# Designing an antibody against a winged helix-turn-helix regulator

The target is a winged helix-turn-helix transcriptional regulator: MNSAIDKDSDDDRVFKALASPVRRRILDELKVSPRTTGSLCARFSELDRTTVLQHLRVLERAELVSGRKAGRERHLSLAPLPIKRIHDRWIGGYMNAAVDLLARLDGE

The starting antibody Fv, numbered sequentially along each chain: VH: QVQLVQSGAEVKKPGASVKVSCKAFGYTFTDDEMHWVRQAPGQGLEWVGWIIPDDGDTNYAQKFQGRVTMTRDTSISTAYMELSRLRSDDTAVYYCAREDFWKDGFDIWGQGTMVTVSS VL: DIQMTQSPSSVSASVGDRVTIACRASESVDKILNWYQQRPGKAPQLLIYAAKTLQSGVPSRFSGSGSGTDFTLTINSLQPEDFATYYCQQAKTDPLTFGGGTKLEIK

Backbone model:
């Protein structure tokens, strides 16, 4: 197996992690500032603690969230490099195609 | 196969020290907290303290403060607990236990190390 | 320190019975309450964390409930392998503390 297939598998993990409204909301919160698990649980009051932690574990396995424990608190931070990787590899190039298409349609 | 493997049984005299090791297998040692729990013969479980392997930070139960030292060597994925000025009521099985970062519970335990303190 | 009181200290039961074990905390631990099973001569094993969530591989005949100060472990339809000692543990605040244990014996 060549390394391109292995990288696609890593990217699949990121895409699967992003395929949840709850997990995208978590990332939006962490984009603003680092937070504790307790702070995140308070922001997601419709979910119990274990459910929030399960989402965080999915994000951590996709390397989108990192954490450090201080006493009984978990301090969580956004890890944005996998998002940059999928943008560069899979998404950004389509922006150019979309811009080119709109230019052609306007010229008609 | 995540597991924790502890050093063998120890027999010590009062006033001595003991150092128990706990080697981690099958997971990233620096990702999770390591706890130490002891159990005197026929008795319940008693928390001794924790170490965070990533940075070496520790916290100990008050009754062990000043007598216990927890350390680790991340190059060999091993945690250590040293208990000094041993007395007969320190006779117990000493367990290491991993707390998964995303759980509040100890999901992997070592097999235990019997420490016997007698004259 | 948060004191954990377990009751009963022992219970005698038959295969197929339902058993309920209680755990009370001296102050609220929210849902940050764990249950462990310890068979004779073995290390404890995690059964339940976060008051009610089953650890991977734990049979569904085990269930946990409670929040705050009062918690319950229930074992439905006891099996021979369930005869062991059970401990609750709060993990909200250092020092982490365990209940005194409940020994479940075969009748």
């Amino acid at each position: 197996m060549n390394s391109a297939i292995d990288k696609d598998s890593d990217d699949d993990r990121v895409f699967k992690a992003l395929a949840s409204p709850v997990r995208r909301r978590i990332l939006d919160e962490l984009k603003v500032s680092p937070r504790t698990t307790g702070s995140l649980c308070a922001r997601f009051s419709e979910l119990d603690r274990t459910t929030v932690l399960q989402h965080l574990r999915v994000l951590e396995r996709a390397e989108l969230v990192s954490g450090r424990k201080a006493g009984r608190e978990r301090h969580l931070s956004l890890a944005p490099l996998p998002i940059k990787r999928i943008h560069d590899r899979w998404i950004g190039g389509y922006m150019n195609a979309a811009v080119d298409l709109l230019a052609r349609l306007d010229g008609e | 196969q995540v597991q924790l493997v502890q050093s063998g049984a120890e027999v010590k005299k009062p006033g001595a020290s003991v150092k128990v090791s706990c080697k981690a297998f099958g997971y990233t040692f620096t990702d999770d907290e390591m706890h130490w729990v002891r159990q005197a013969p026929g008795q319940g479980l008693e928390w001794v303290g924790w170490i965070i392997p990533d940075d070496g930070d520790t916290n100990y139960a008050q009754k062990f403060q000043g007598r216990v030292t927890m350390t680790r060597d991340t190059s060999i994925s091993t945690a250590y607990m040293e208990l000094s000025r041993l007395r007969s009521d320190d006779t117990a099985v000493y367990y290491c236990a991993r707390e998964d970062f995303w759980k509040d519970g100890f999901d992997i335990w070592g097999q235990g190390t019997m420490v016997t303190v007698s004259s | 320190d948060i004191q954990m009181t377990q009751s009963p200290s022992s219970v005698s039961a038959s295969v197929g019975d339902r058993v309920t074990i209680a755990c009370r905390a001296s102050e609220s631990v929210d849902k940050i309450l764990n249950w462990y099973q310890q068979r004779p001569g073995k290390a404890p094993q995690l059964l339940i964390y976060a008051a009610k969530t089953l650890q991977s591989g734990v049979p569904s005949r085990f269930s946990g409930s409670g929040s705050g100060t009062d918690f319950t472990l229930t074992i439905n339809s006891l099996q021979p392998e369930d005869f062991a000692t059970y401990y609750c543990q709060q993990a909200k605040t250092d020092p982490l503390t365990f209940g005194g244990g409940t020994k479940l014996e075969i009748k």

All structures and outcomes here come from computation, and none from measurement.

## Heavy CDR3 and CDR1 along the target helix

Does heavy Glu33Trp/Trp102Met compromise binding? Yes, it is predicted to do so severely. In the parent, heavy Glu33 forms salt bridges with target Lys69 and Arg72, while heavy Trp102 lies against target Leu56, Arg57, Glu60, Arg74 and Leu76. The variant cannot be placed reliably, and either substitution could be responsible.

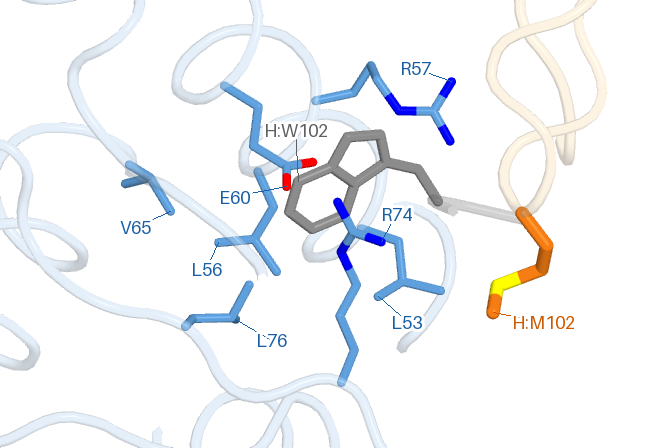
Heavy Trp102Met, with the old side chain gray, the new one orange and target residues, including Leu56, Arg57 and Glu60, blue. Dashes in these pictures mark polar contacts in a single prediction; a bond that most other predictions lack is treated as absent in the text.

Is heavy Trp102Pro with light Ala50Ile/Thr53Ser/Asp94Gly an upgrade? No, it is a large predicted downgrade, with no dependable bound structure. Proline removes the broad aromatic ring and constrains heavy CDR3, while light Gly94 lacks the side chain that rested on target Arg72. Both are plausible costs.

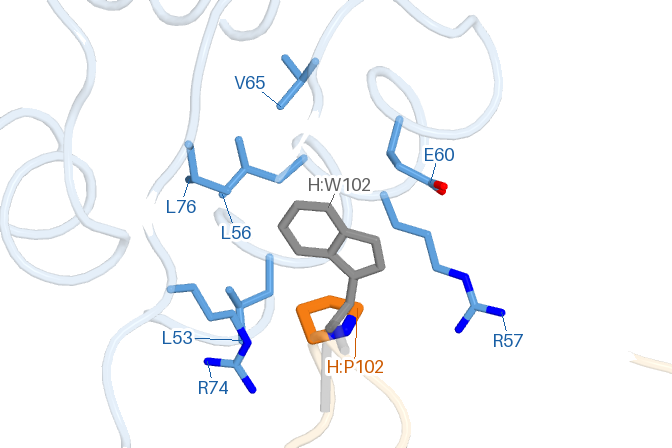
Heavy Trp102Pro, overlaid on the parent's pose near target Leu56, Arg57 and Glu60.

What consequence does heavy Asp31Lys/Asp57Lys have? Predicted binding becomes stronger, and this variant becomes the parent. In heavy CDR1, Asp31 held a negative charge near target Glu60, and lysine turns that mismatch into a salt bridge. Heavy Trp102 also gains a hydrogen bond to target Glu60. Heavy position 57 makes no lasting contact either way, so position 31 is the likelier contributor.

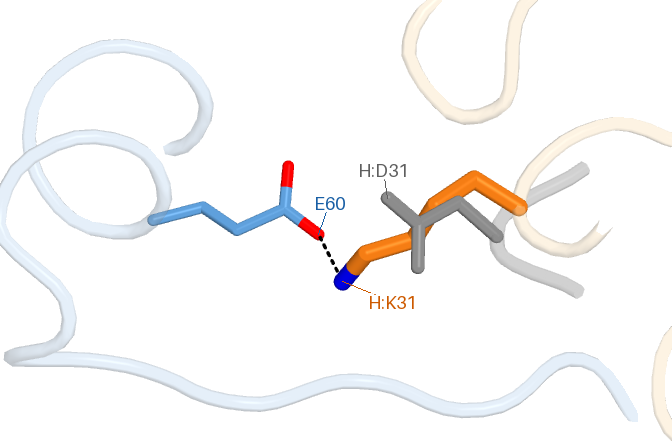
Heavy Asp31Lys beside target Glu60.

## The CDR3 loops and the target's basic residues

True or false: heavy Lys31Pro/Glu99Leu/Lys103Gly with light Asp94Ser strengthens binding? False; modelled binding is far weaker, and the antibody's placement is uncertain. The substitutions remove the charges that paired heavy Lys31 with target Glu60 and heavy Glu99 with target Lys69 and Arg72, which may explain the drop.

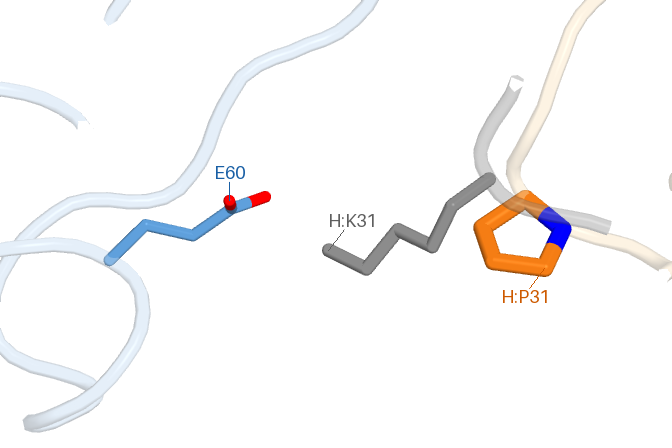
Heavy Lys31Pro, overlaid on the parent's pose near target Glu60.

How is binding affected by heavy Glu99Asp with light Thr53Tyr/Lys92Glu/Leu96Gln? Very negatively, in the prediction. One carbon shorter, heavy Asp99 still reaches target Arg72 but loses Lys69. Light Tyr53 trades a hydrogen bond to target Thr50 for contact with Gln54, and light Gln96 only grazes target Arg72. Salt bridges to target Arg49 and Arg57 disappear too.

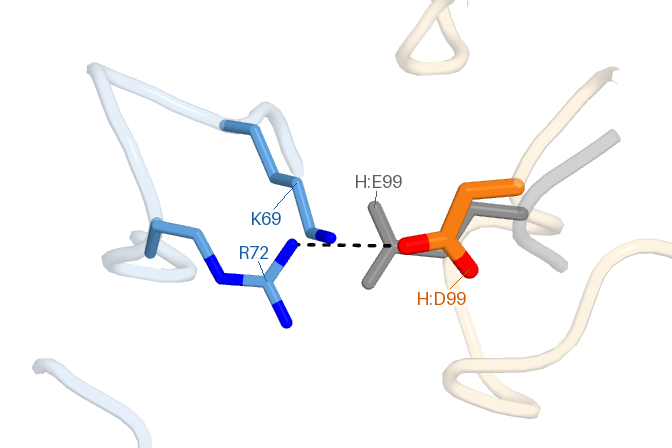
Heavy Glu99Asp with target Lys69 and Arg72.

Does heavy Lys103His with light Ala91Asp compromise binding? Yes, predicted binding suffers. Light Asp91 adds a salt bridge to target Arg72, but heavy position 103 loses its backbone hydrogen bond to target Arg74. Heavy Glu99 also lets go of target Lys69, and heavy Trp102 packs less extensively. These losses apparently outweigh the new charge pair.

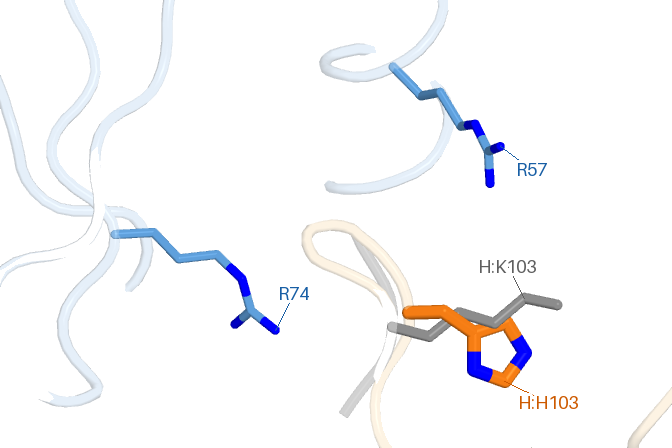
Heavy Lys103His near target Arg57 and Arg74.

## Heavy CDR2, the target's strands and nearby contacts

Is heavy Glu33Leu/Ile52Tyr an upgrade? Yes, it is a predicted upgrade, and both substitutions carry forward. Heavy Leu33 gives up its salt bridges but lies against target Lys69 and Arg72, whose long side chains offer nonpolar surface. Where heavy Ile52 merely brushed target Lys69, tyrosine covers both Arg68 and Lys69 and hydrogen bonds to the latter's backbone. Nearby, heavy Asp55 gains a salt bridge to target Arg68.

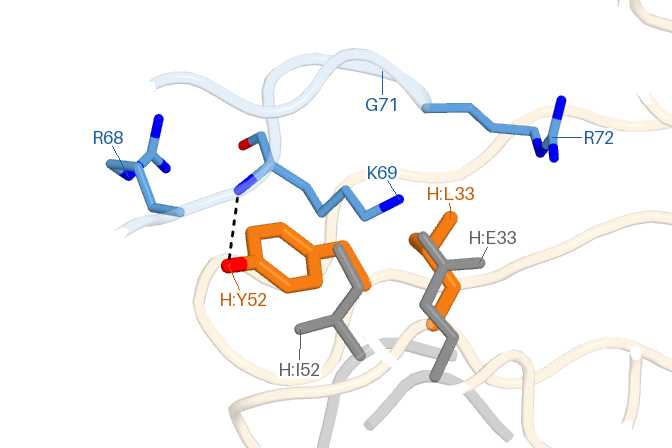
Heavy Glu33Leu/Ile52Tyr with target Arg68, Lys69, Gly71 and Arg72.

What does heavy Asp100Glu with light Thr53Asn do to binding? Computed binding becomes weaker. Heavy Glu100 gains a salt bridge to target Arg57, and light Asn53 a hydrogen bond to target Thr50, so the direct contacts do not explain the result. Elsewhere, heavy Asp55 loses target Arg68 and heavy Phe101 loses target Leu76.

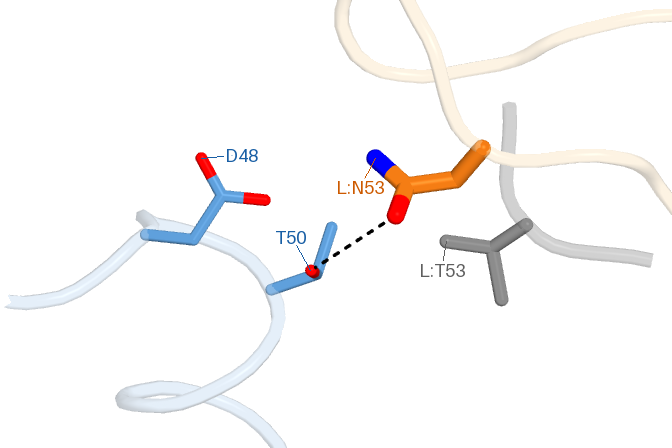
Light Thr53Asn near target Asp48 and Thr50.

True or false: heavy Met34Ile/Tyr52Ile strengthens binding? False; it is predicted to get much weaker. Returning heavy position 52 to isoleucine sacrifices the tyrosine's packing and hydrogen bond, along with the bridge from heavy Asp55 to target Arg68. Heavy position 34 has no consistent target contact, although an indirect effect is possible.

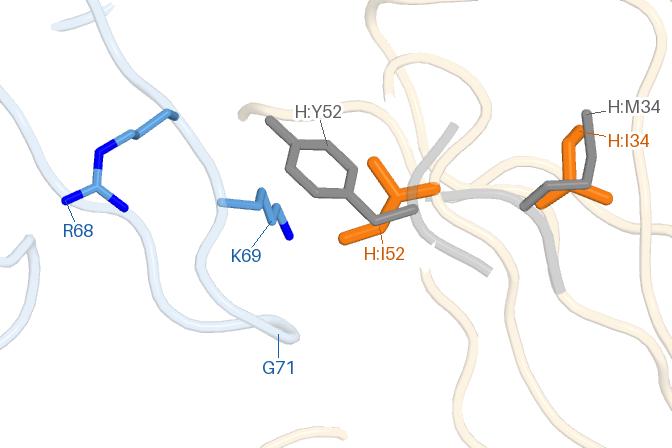
Heavy Met34Ile/Tyr52Ile with target Arg68, Lys69 and Gly71.

How does heavy Leu33Met/Tyr52Leu with light Ile32Gly/Leu96Val affect binding? The predicted effect is strongly negative. Heavy Leu52 retains target Lys69 but cannot make the hydrogen bond, and heavy Met33 makes only glancing contact. The smaller side chains at light positions 32 and 96 lose target Arg49 and Arg72, respectively, so packing thins on both chains.

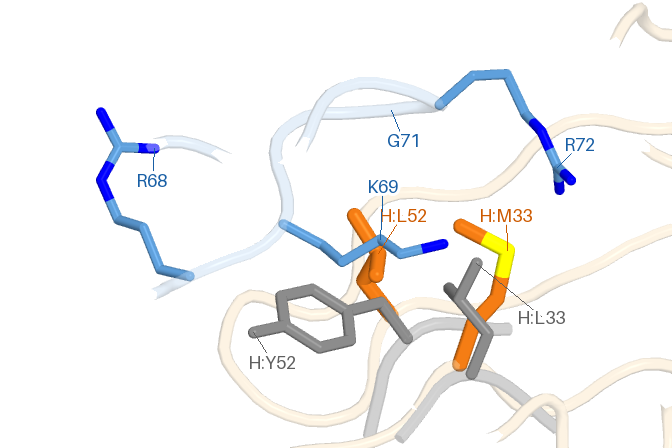
Heavy Leu33Met/Tyr52Leu with target Arg68, Lys69, Gly71 and Arg72.

Does heavy Tyr52Leu with light Ala91Gln compromise binding? Yes, modelled binding falls sharply. Light Gln91 keeps the backbone hydrogen bond to target Arg72, while heavy Leu52 again loses target Arg68 and the bond to the Lys69 backbone. The pattern suggests that hydrophobicity alone cannot replace tyrosine's ring and hydroxyl.

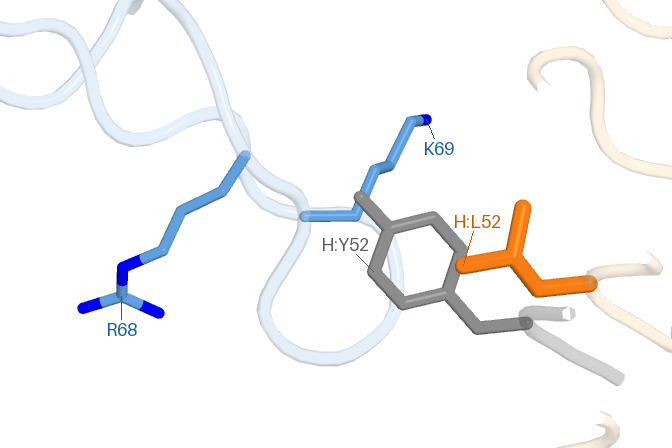
Heavy Tyr52Leu beside target Arg68 and Lys69.

## Around target Arg72 and Arg74

Is heavy Trp50Arg/Glu99Ser an upgrade? No, it is a steep predicted downgrade that leaves no trustworthy pose. In the parent, heavy Trp50 rests on target Gly71 and Arg72, and heavy Glu99 pairs with target Lys69 and Arg72. Adding a positive charge while removing a negative one probably suits this basic patch poorly.

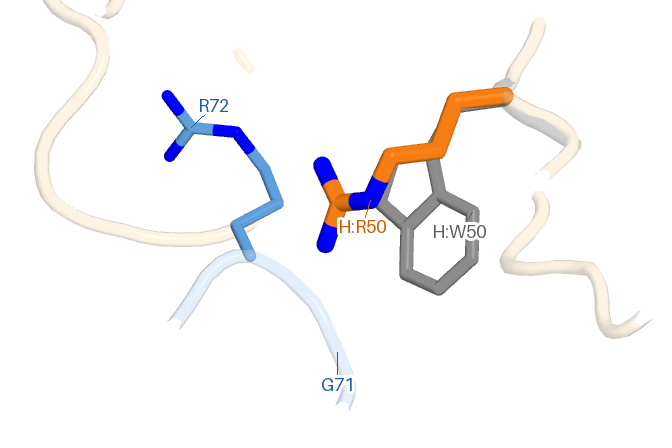
Heavy Trp50Arg, overlaid on the parent's pose near target Gly71 and Arg72.

What consequence does heavy His35Glu/Asp100Glu/Lys103Leu/Gly105Ala have? Predicted binding becomes stronger, making this the new parent. Heavy Glu35 forms a salt bridge with target Arg72, which histidine only skimmed, and the longer heavy Glu100 reaches target Arg57. Heavy Leu103 makes little contact but removes a positive charge near target Arg57 and Arg74, and heavy Ala105 has no steady partner. Better charge matching is a reasonable explanation, though no single substitution can claim it, and heavy Glu100 appeared earlier in a losing variant.

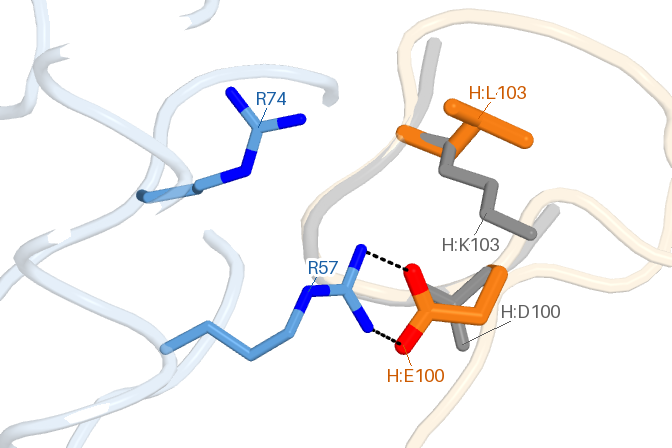
Heavy Asp100Glu/Lys103Leu with target Arg57 and Arg74.

True or false: heavy Trp102Tyr/Leu103Glu/Asp104Arg with light Ala91Trp strengthens binding? False; computed binding is far weaker. Heavy Tyr102 preserves much of the helix contact, heavy Glu103 pairs with target Arg57, and light Trp91 leans on target Arg72. The likeliest culprit is heavy Arg104, which replaces salt bridges to target Arg49 and Arg74 with a nearby like charge.

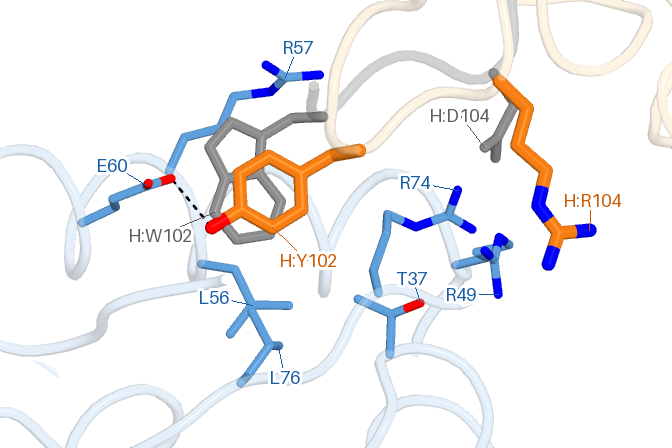
Heavy Trp102Tyr/Asp104Arg with target residues including Arg49, Glu60 and Arg74.

How is binding affected by heavy Phe101Glu with light Lys52His? Very negatively, according to the prediction. Heavy Phe101 spreads across target Gly67, Arg68, Lys69 and Arg74. Glutamate bridges to Arg74 but forfeits the other packing and sits near acidic target Glu60. Light position 52 stays marginal, so the lost ring probably matters more.

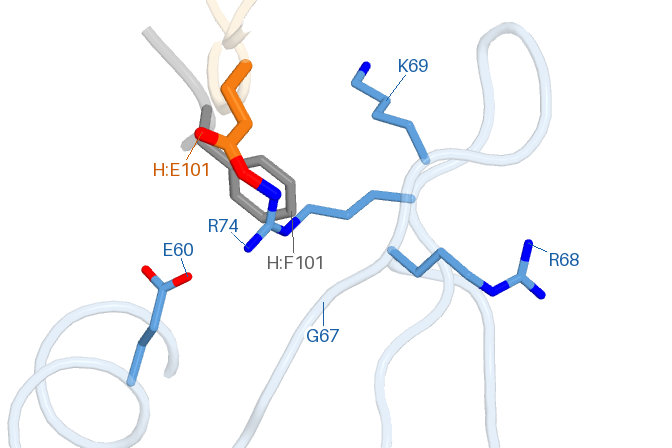
Heavy Phe101Glu with target Glu60, Gly67, Arg68, Lys69 and Arg74.

Does heavy Asp104Met with light Ile32Lys compromise binding? Yes, the predicted damage is large, and no convincing complex emerges. Methionine cannot reproduce the salt bridges to target Arg49 and Arg74. Lysine adds positive charge where light Ile32 nestled against that same Arg49, potentially compounding the loss.

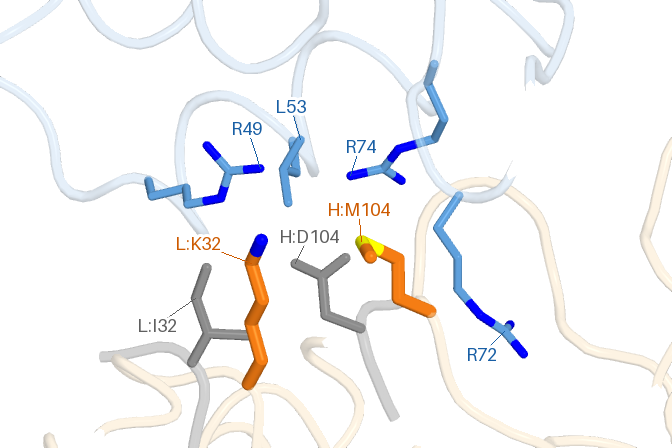
Heavy Asp104Met and light Ile32Lys near target Arg49 and Arg74.

## Heavy CDR1 and CDR2 beside target Lys69

Is heavy Lys31Asn/Leu33Trp an upgrade? No, it is a major predicted downgrade with an unresolved binding position. Asparagine lacks the charge that paired with target Glu60, and tryptophan may be too bulky where leucine met target Lys69. Both trials containing heavy Trp33 fare badly, though neither isolates it.

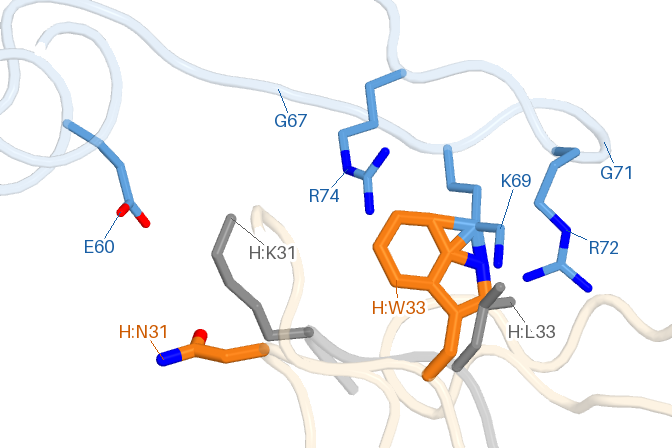
Heavy Lys31Asn/Leu33Trp with target residues including Glu60, Lys69 and Arg72.

What does heavy Tyr52Trp/Glu100Tyr do to binding? Predicted binding becomes much weaker, and the new contacts are too uncertain to read. Tryptophan lacks tyrosine's hydroxyl and may fit poorly against target Arg68 and Lys69, while heavy Tyr100 cannot keep the salt bridge to target Arg57.

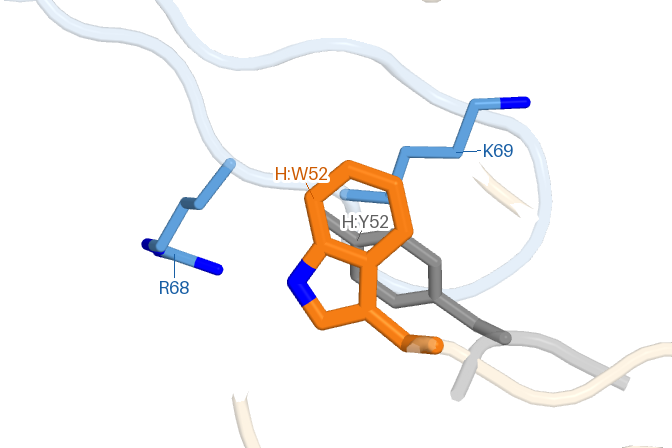
Heavy Tyr52Trp beside target Arg68 and Lys69.

## The whole interface

The best design carries heavy Asp31Lys/Glu33Leu/His35Glu/Ile52Tyr/Asp57Lys/Asp100Glu/Lys103Leu/Gly105Ala and an unchanged light chain. Its predicted binding is far better than the starting design's, with moderate confidence in the modelled interface.

Its sequence: VH: QVQLVQSGAEVKKPGASVKVSCKAFGYTFTKDLMEWVRQAPGQGLEWVGWIYPDDGKTNYAQKFQGRVTMTRDTSISTAYMELSRLRSDDTAVYYCAREEFWLDAFDIWGQGTMVTVSS VL: DIQMTQSPSSVSASVGDRVTIACRASESVDKILNWYQQRPGKAPQLLIYAAKTLQSGVPSRFSGSGSGTDFTLTINSLQPEDFATYYCQQAKTDPLTFGGGTKLEIK

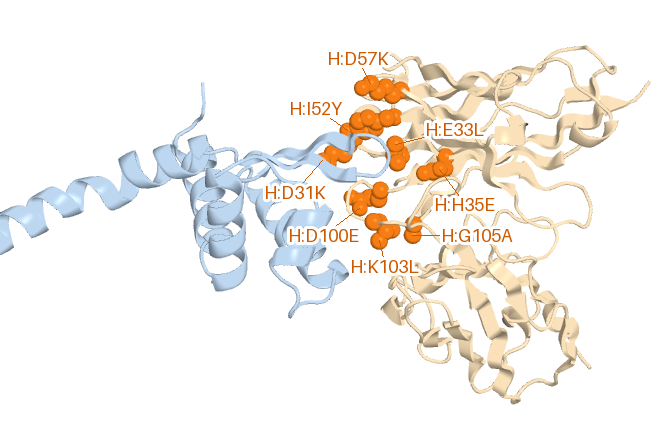
The final complex, with the target pale blue, the antibody pale orange and substituted side chains as orange spheres.

The predictions favor aromatic packing surrounded by matched charges. Heavy Tyr52 and Phe101 cover the target strand around Arg68 and Lys69, with tyrosine also bonding to its backbone, and heavy Trp102 spans helix and strand. Acids at heavy positions 35, 54, 55, 99, 100 and 104 and light position 94 meet the target's arginines and Lys69. Lysines at heavy and light position 31 answer target Glu60 and Asp48, respectively. Medium-sized nonpolar side chains at heavy 33 and light 32 and 96 fill out the packing.

Because every trial combines substitutions, individual preferences remain inferences. The predictions argue against replacing those aromatics, putting tryptophan at heavy 33, removing the acids at heavy 99 or 104, or adding positive charge beside target Arg49, Arg72 or Arg74.